# Nanobody substitutions against a YhcH/YjgK/YiaL family protein

The target is a YhcH/YjgK/YiaL family protein from Treponema lecithinolyticum.

Target sequence: MIFDTLENLSKYEAVLSGVKEAVRVLKETDLKSLEKGSYETQNKCCKYNINEYTSANDKRFEIHKKAADIQIVLSGTEKMEYLPRSFASRAGEYDEKKDVAFFEASGSLSFTAEPGFFVIFFPGEPHRPGLCAQNPEKIKKVIFKIIAE

Starting nanobody binder, numbered sequentially along the chain: QVQLQESGGGLVQAGGSLTLSCAVSGLTVRLLSMGWFRQAPGKEREFVAAINLVFGETYYTDSVKGRFTISRDNAKNTVFLQMNSLKPEDTAVYYCAAARVLIPKFASREEYYDYWGQGTQVTVSS

Folding the sequences together gives this model.
Amino acid sequence: MIFDTLENLSKYEAVLSGVKEAVRVLKETDLKSLEKGSYETQNKCCKYNINEYTSANDKRFEIHKKAADIQIVLSGTEKMEYLPRSFASRAGEYDEKKDVAFFEASGSLSFTAEPGFFVIFFPGEPHRPGLCAQNPEKIKKVIFKIIAE
Amino acid sequence: QVQLQESGGGLVQAGGSLTLSCAVSGLTVRLLSMGWFRQAPGKEREFVAAINLVFGETYYTDSVKGRFTISRDNAKNTVFLQMNSLKPEDTAVYYCAAARVLIPKFASREEYYDYWGQGTQVTVSS
């Protein structure tokens, strides 16, 4: 898991191949004005979702086996939780179509995500996004889904 | 709270130059973009220029391209608008604006800017 300021995102191009495309999209696309949905990029291994939701504390931990996530809050503030990869064995039934499995747990690391930051969750890393930082709040977020070639 | 203060406006002859400054104080949140807007008498406020503070990208309305340059100092607390080859149609009140979001291509949308200065008058005489 990587959590850092957006100014530093391009420094991780060698760590995750989709970072370069994510930076290009952030520079060229008015993401805040896009409707929620799924979008393609010039890189076949990089797609992104525009999500809109209200933060809530009834979220479960989730794991992706295929995709790495680059999550960037566009408006609002949410809390996210993280567990080390070794906890991934507690996951329930894996949904191959959605690339997700869920489980109940308490996070060992929590942090606040807001505009100006990014987080990278690598495949197999349990994460619990969309939690209330204080009160329920409207969130708009971009999630880049990066799949290895 | 975040406050923006413009300076450097004034009266100048056509073909002349001015540099506007926007000082930022009371920073309690990260600013991701800054820009300049202008409003001529009897007209709607219009976009002039913006800078993406994360990636350093700059954007200009067509009527000022090649004449105006937006920049920031190394201290990151001041943004400038260098205005060259001024024309009478550049006469307006110039507003500095700042946003908590990235504004790459659509910097002309005022609703993305969270903070606004009071404005500084630029008058270009013919």

Every structure and effect on binding described here comes from computation, not experiment.

## Mutant 1

Will F55L, F106I and Y112A together let the binder engage the target more strongly?

Prediction: No, far less strongly. In the parent sequence, CDR2's Phe55 rests against the target's Val23, Leu26 and Lys27. In CDR3, Tyr112 hydrogen-bonds to the target's Asp30, while Phe106 has no stable contact. The mutant cannot be placed reliably on the target. Leucine offers less surface than a ring and alanine lacks the hydroxyl, but neither can be blamed alone.

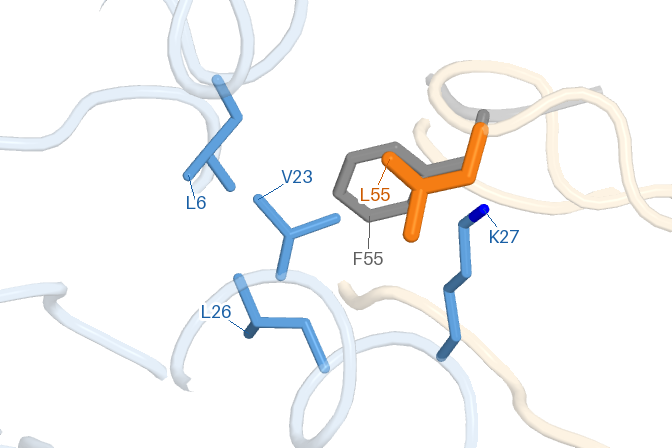
F55L near the target's Val23, Leu26 and Lys27, with the old side chain gray, the new one orange and target residues blue. Only one of the repeated predictions is pictured each time, with dashes for its possible hydrogen bonds; the description keeps to bonds found in a majority of the models.

## Mutant 2

With V54L, R109F and Y112V, is binding to the target tightened or loosened?

Prediction: Greatly loosened, by the look of it. The binder's Val54 sits against Leu6 and Glu7 in a target helix, whereas its Arg109 makes no lasting contact. No dependable binding mode emerges for the mutant. Leucine may crowd the helix, and valine cannot make Tyr112's hydrogen bond, though these effects are not separated.

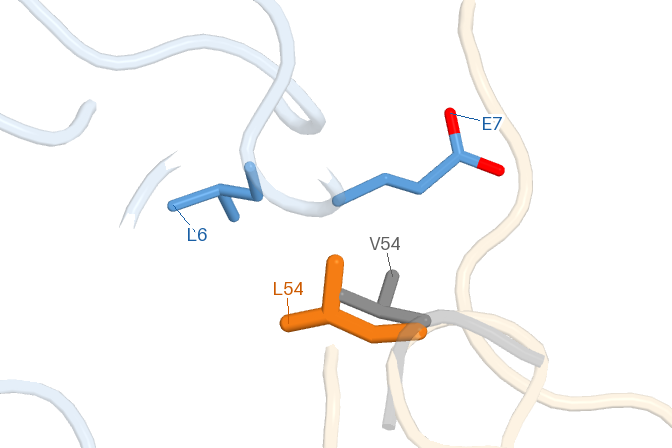
V54L beside the target's Leu6 and Glu7.

## Mutant 3

What's the likely effect of L32R?

Prediction: Likely a large loss in binding. Leu32, in CDR1, lies against the target's loop residue Gly116, and with arginine the binder's placement becomes uncertain. Glycine has no side chain, so this is a close approach to the backbone, which probably suits a compact nonpolar group better than a long charged one.

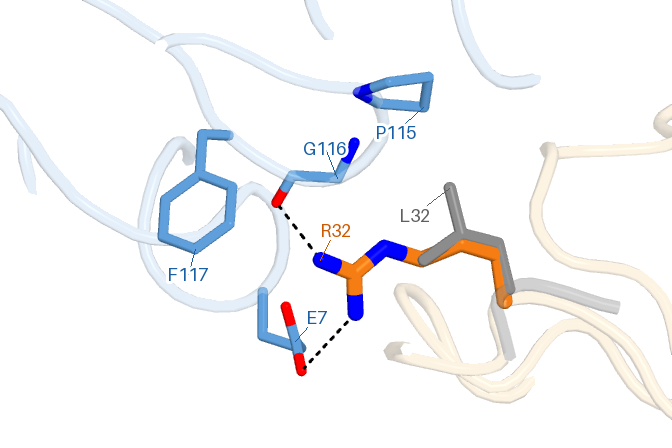
L32R with the target's Glu7, Pro115, Gly116 and Phe117.

## Mutant 4

Will E57N let the binder engage the target more strongly?

Prediction: No, less strongly. Glu57, in CDR2, leans on the target's Lys27 and forms a salt bridge with it. Neutral asparagine cannot keep that charge pairing, and the mutant has no trustworthy modelled complex. Whether the missing charge or asparagine itself is responsible remains unclear.

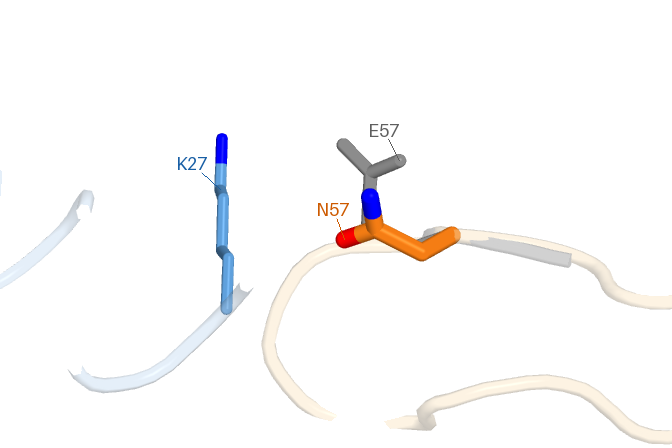
E57N next to the target's Lys27.

## Mutant 5

With F55Q, is binding tightened or loosened?

Prediction: Greatly loosened, by the look of it. This substitution tests the binder's Phe55 alone, and no reliable arrangement survives it. The target's Val23, Leu26 and the hydrocarbon stem of Lys27 form a greasy patch on a helix. A polar amide probably covers that patch poorly compared with a phenyl ring.

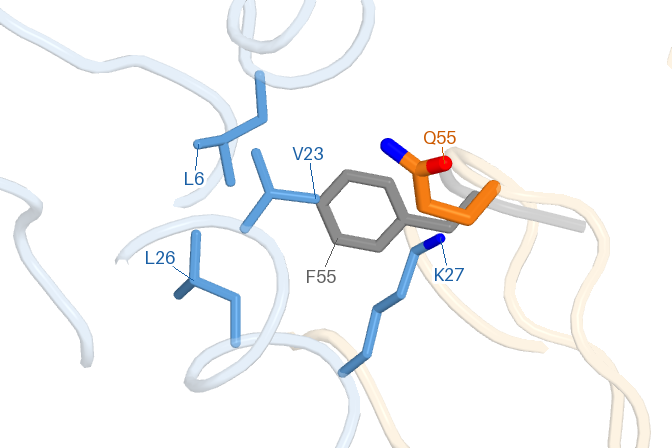
F55Q, overlaid on the parent's pose, with the target's Val23, Leu26 and Lys27.

## Mutant 6

What's the likely effect of R30H, P104W and Y112E together?

Prediction: Likely a loss in binding. CDR1's Arg30 forms a salt bridge with the target's Glu7, hydrogen-bonds to the Gly116 backbone and lies against Gly116 and Phe117. The binder's Pro104 only grazes the target's Thr29, and its Tyr112 bonds to Asp30.

The mutant's position is unresolved. Histidine lacks arginine's reach and dependable charge, tryptophan adds bulk, and glutamate could repel the target's Asp30. Any of these might contribute.

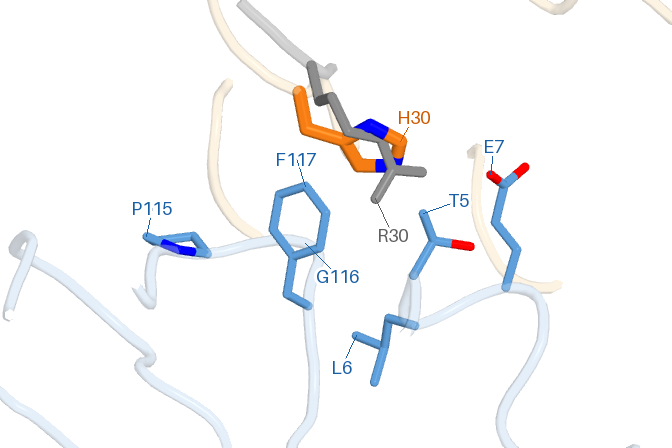
R30H near the target's Glu7, Gly116 and Phe117.

## Mutant 7

Will F55N let the binder engage the target more strongly?

Prediction: No, far less strongly. Asparagine is polar like glutamine and shorter still, and again the binder finds no convincing placement. The agreement suggests that the target's Val23, Leu26 and Lys27 need the nonpolar cover of Phe55.

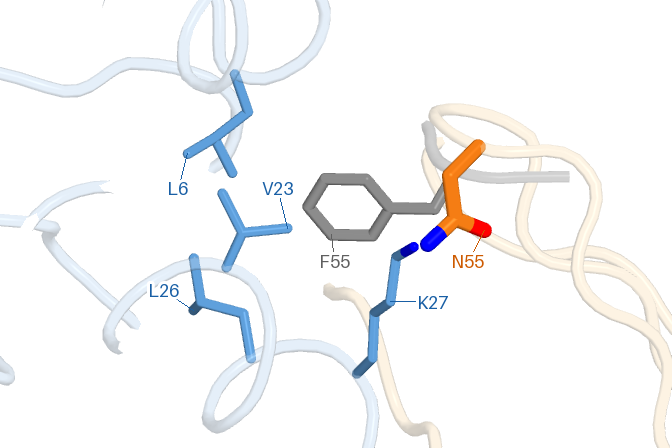
F55N, overlaid on the parent's pose, with the target's Val23, Leu26 and Lys27.

## Mutant 8

With L102Y, is binding tightened or loosened?

Prediction: Seemingly neither. Leu102, in CDR3, touches the target's Leu26, and tyrosine keeps that contact while also reaching Lys27. Elsewhere, the binder's Arg109 gains a salt bridge to the target's Asp30, but its Phe55 loses touch with Leu26. The gains and the loss may cancel, and the parent sequence stays.

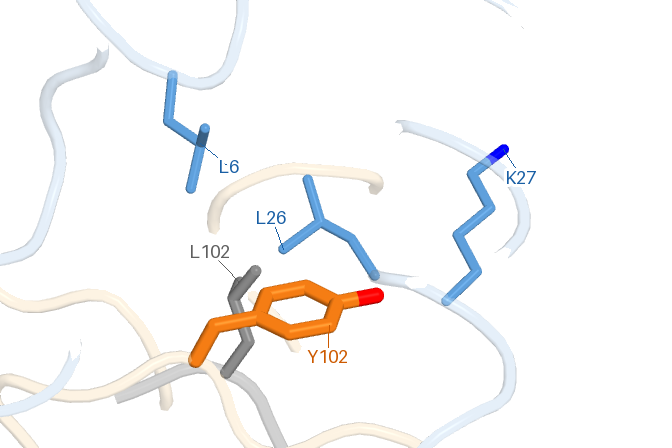
L102Y beside the target's Leu26 and Lys27.

## Mutant 9

What's the likely effect of K105R?

Prediction: Likely no real change. CDR3's Lys105 rests against the target's Glu28, whereas arginine merely brushes Lys27. The positive charge is preserved, and the Glu28 contact apparently counts for little here. The substitution is not kept.

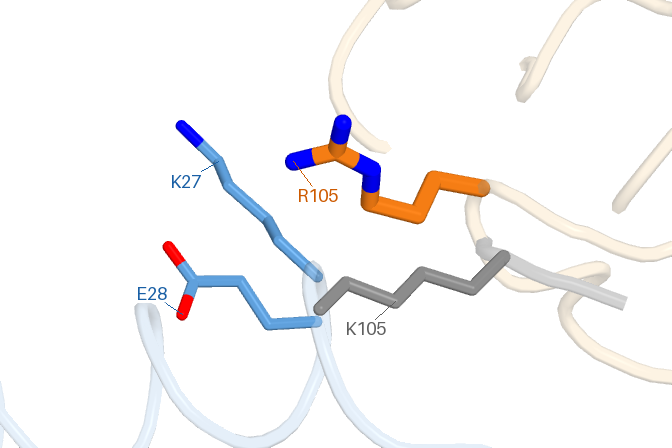
K105R near the target's Lys27 and Glu28.

## Mutant 10

Will F106Y let the binder engage the target more strongly?

Prediction: No, about as strongly. Neither phenylalanine nor tyrosine at this CDR3 position holds a contact with the target, so the added hydroxyl seems to have no partner there. The starting design remains the parent sequence.

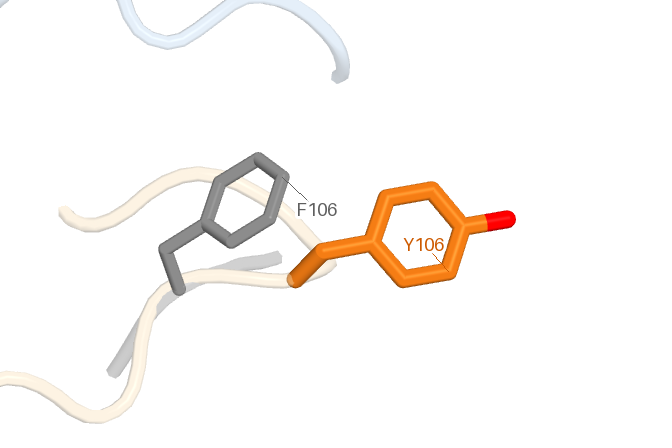
F106Y, with the old binder overlaid on the new pose and no target residue near enough to draw.

## Mutant 11

With P104V, is binding tightened or loosened?

Prediction: Tightened, by the look of it. Where CDR3's Pro104 only skims the target's Thr29, valine settles against Lys27, Thr29 and Asp30, where a helix runs into a loop. Its branched nonpolar side chain probably fits this surface better, and removing proline's backbone constraint may help. This mutant becomes the parent sequence.

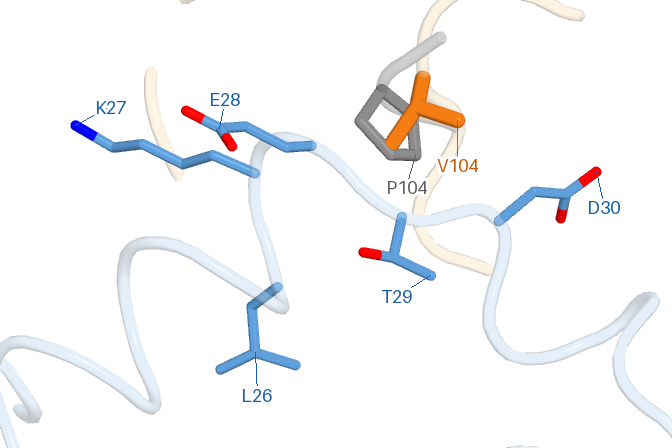
P104V with the target's Leu26 through Asp30.

## Mutant 12

What's the likely effect of K105R, F106S and R109P together?

Prediction: Likely a gain in binding. In the new parent sequence, Phe106 touches the target's Asp30, while the binder's Lys105 and Arg109 have no stable contacts. None of the replacements holds a contact, but the binder's Arg100 regains a salt bridge to the target's Glu114 that the starting design had.

An altered CDR3 shape could be responsible, since proline restricts the backbone, but no single substitution can be credited. All three are carried forward.

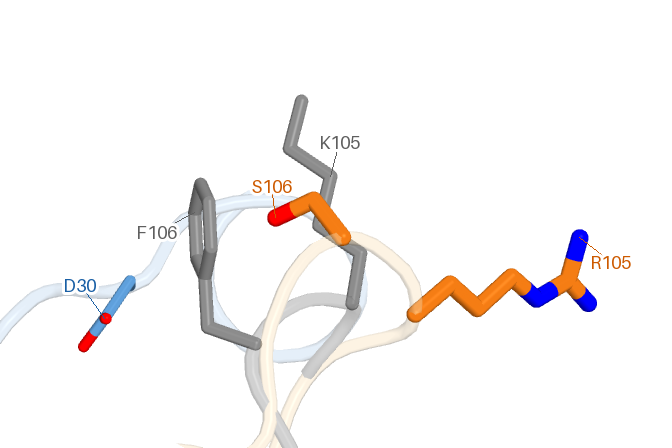
K105R and F106S near the target's Asp30.

## Mutant 13

Will E111S let the binder engage the target more strongly?

Prediction: Yes, more strongly. Neither Glu111 nor its replacement in CDR3 makes lasting contact with the target, so contacts do not explain the gain. Removing a negative charge might ease the approach to a site containing the target's Glu28, Asp30 and Glu114. E111S joins the parent sequence.

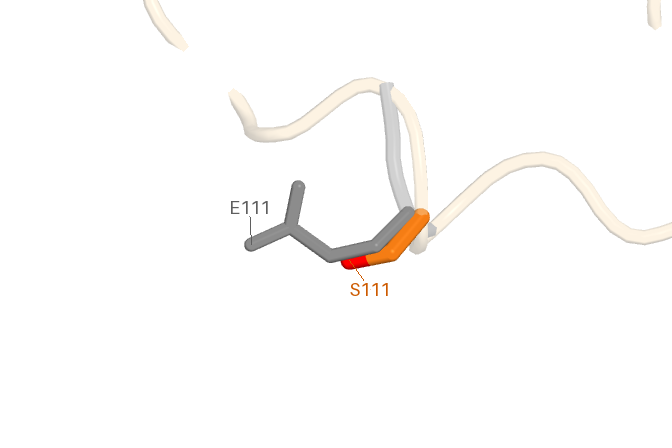
E111S, with no target residue near enough to draw.

## Mutant 14

With E57S, is binding tightened or loosened?

Prediction: Tightened, by the look of it. By now the binder's Glu57 only grazes the target's Lys27, and serine has no persistent contact. There is thus no salt bridge left to lose, unlike when E57N was tried. That may explain why serine is tolerated, though not why it helps. E57S is kept.

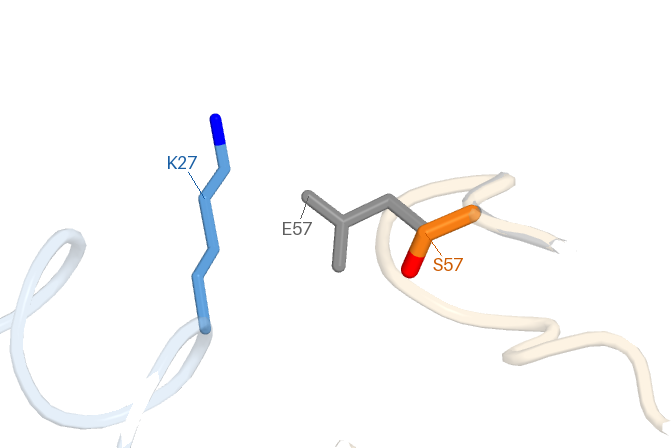
E57S next to the target's Lys27.

## Mutant 15

What's the likely effect of R30H, F55E and L102V together?

Prediction: Likely a large loss in binding. The parent's Arg30 pairs with the target's Glu7 and lies against Thr5, Gly116 and Phe117. Its Phe55 covers the target's Val23, Leu26 and Lys27, and its Leu102 also meets Leu26.

The mutant yields no credible complex. Given the earlier polar replacements of Phe55, a charge on the greasy patch is a plausible cause, but the shorter histidine and valine may contribute too.

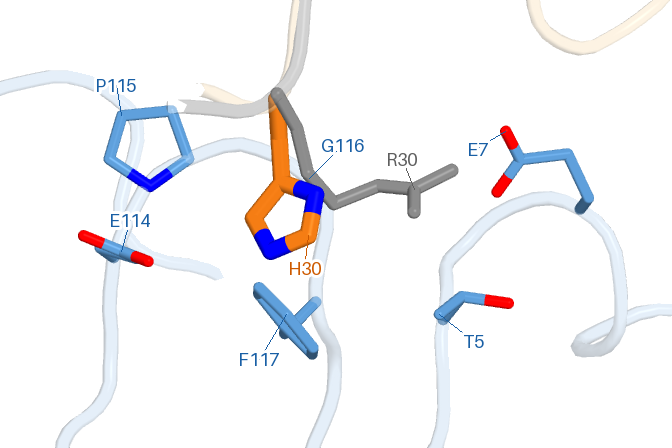
R30H, overlaid on the parent's pose, with the target's Thr5, Glu7, Gly116 and Phe117.

## Mutant 16

Will V104T let the binder engage the target more strongly?

Prediction: No, less strongly. The parent's Val104 now spans the target's Lys27, Glu28, Thr29 and Asp30. Threonine keeps the others but loses Asp30, and the binder's Arg105, which has come to rest against Asp30, loses that contact too. Threonine resembles valine in shape, with a hydroxyl replacing a methyl, so nonpolar character seems to matter here.

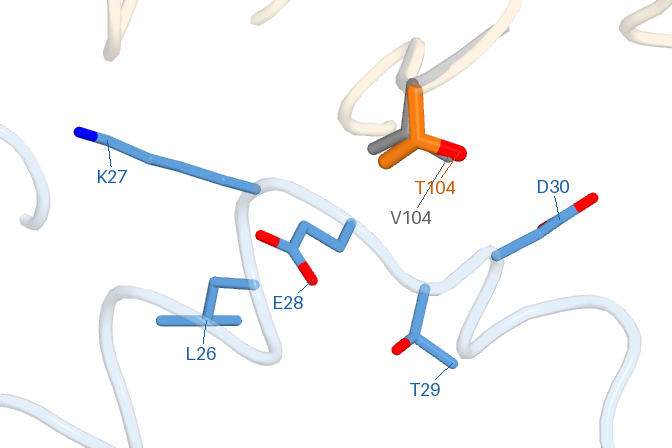
V104T with the target's Leu26 through Asp30.

## Mutant 17

With F55W, is binding tightened or loosened?

Prediction: Loosened, by the look of it. Tryptophan retains Phe55's contacts with the target's Leu26 and Lys27 but misses Val23. The binder's Leu102 also leaves Leu26, and its Arg30 trades contact with the target's Thr5 and Phe117 for a hydrogen bond to the Gly116 backbone. The larger ring probably shifts the binder, suggesting that size matters as well as aromatic character.

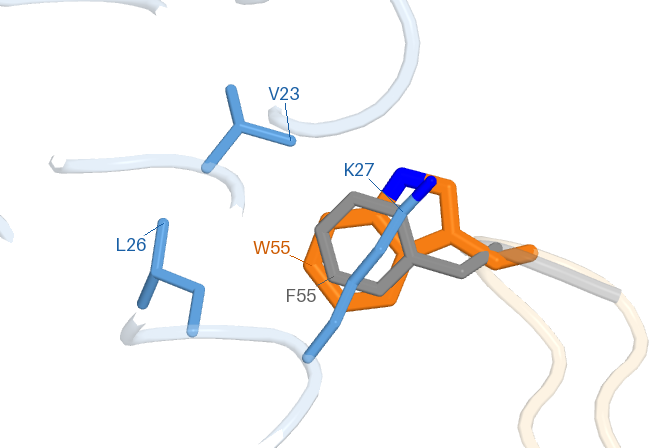
F55W against the target's Val23, Leu26 and Lys27.

## Mutant 18

What's the likely effect of Y112M?

Prediction: Likely a large loss in binding. The parent's Tyr112 hydrogen-bonds to the target's Asp30 and lies against Asp30 and Lys32. Methionine, lacking both ring and hydroxyl, makes only glancing contact with Asp30.

The binder's Phe55, Arg100 and Leu102 also lose their contacts with the target's Val23, Pro115 and Leu26, respectively. Tyrosine therefore seems to steady the wider interface, consistent with the predicted losses in every earlier mutant that replaced it.

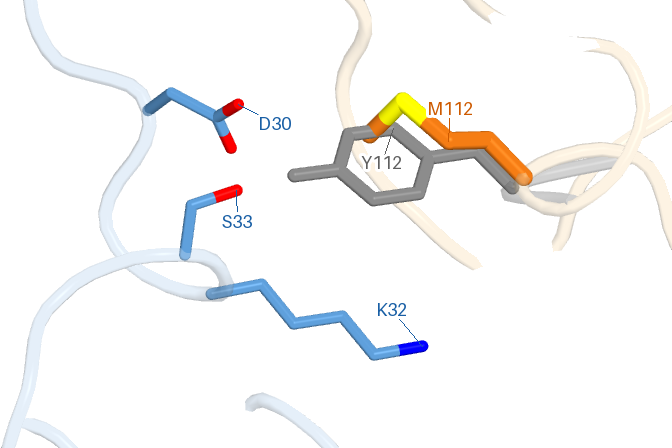
Y112M near the target's Asp30, Lys32 and Ser33.

## What this target wants from a binder

The best design is mutant 14, which carries E57S, P104V, K105R, F106S, R109P and E111S. Its modelled interface is confident, and it is predicted to bind far better than the starting design.

Final sequence: QVQLQESGGGLVQAGGSLTLSCAVSGLTVRLLSMGWFRQAPGKEREFVAAINLVFGSTYYTDSVKGRFTISRDNAKNTVFLQMNSLKPEDTAVYYCAAARVLIVRSASPESYYDYWGQGTQVTVSS

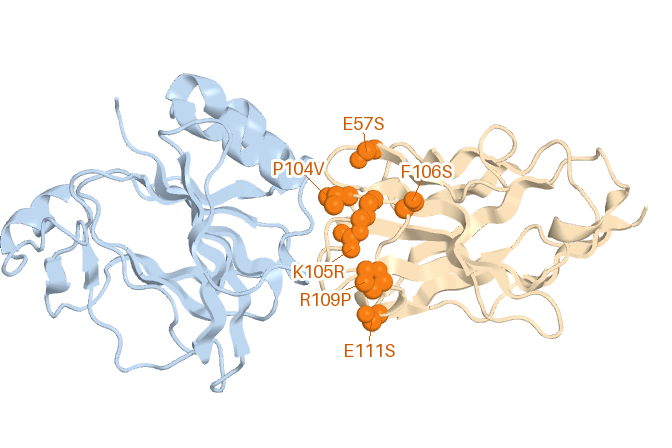
The final complex, with the target pale blue, the binder pale orange and side chains that differ from the start as orange spheres.

The predictions favor nonpolar side chains of well-matched size along the target's Val23 to Asp30 stretch. Binder position 55 does best with phenylalanine, and position 104 with valine. Position 102 meets the target's Leu26 and accepts leucine or tyrosine. Beside this stretch, the binder's Tyr112 supplies a hydroxyl for the target's Asp30 and a ring for Lys32, which the binder's Val101 also touches.

On the neighboring surface, the favored design keeps Leu32 against the target's Pro115 and Gly116, and Val54 against its Leu6 and Glu7. The binder's Arg30, Arg100 and Arg105 form salt bridges with the target's Glu7, Glu114 and Asp30, respectively, although their individual worth is not established. Serine is favored at binder positions 57 and 111, for reasons the contacts leave open.

The predictions argue against polar amides or an oversized ring at binder position 55, arginine at 32, threonine at 104 and giving up tyrosine at 112. Asparagine at 57 is also disfavored, at least in the starting design.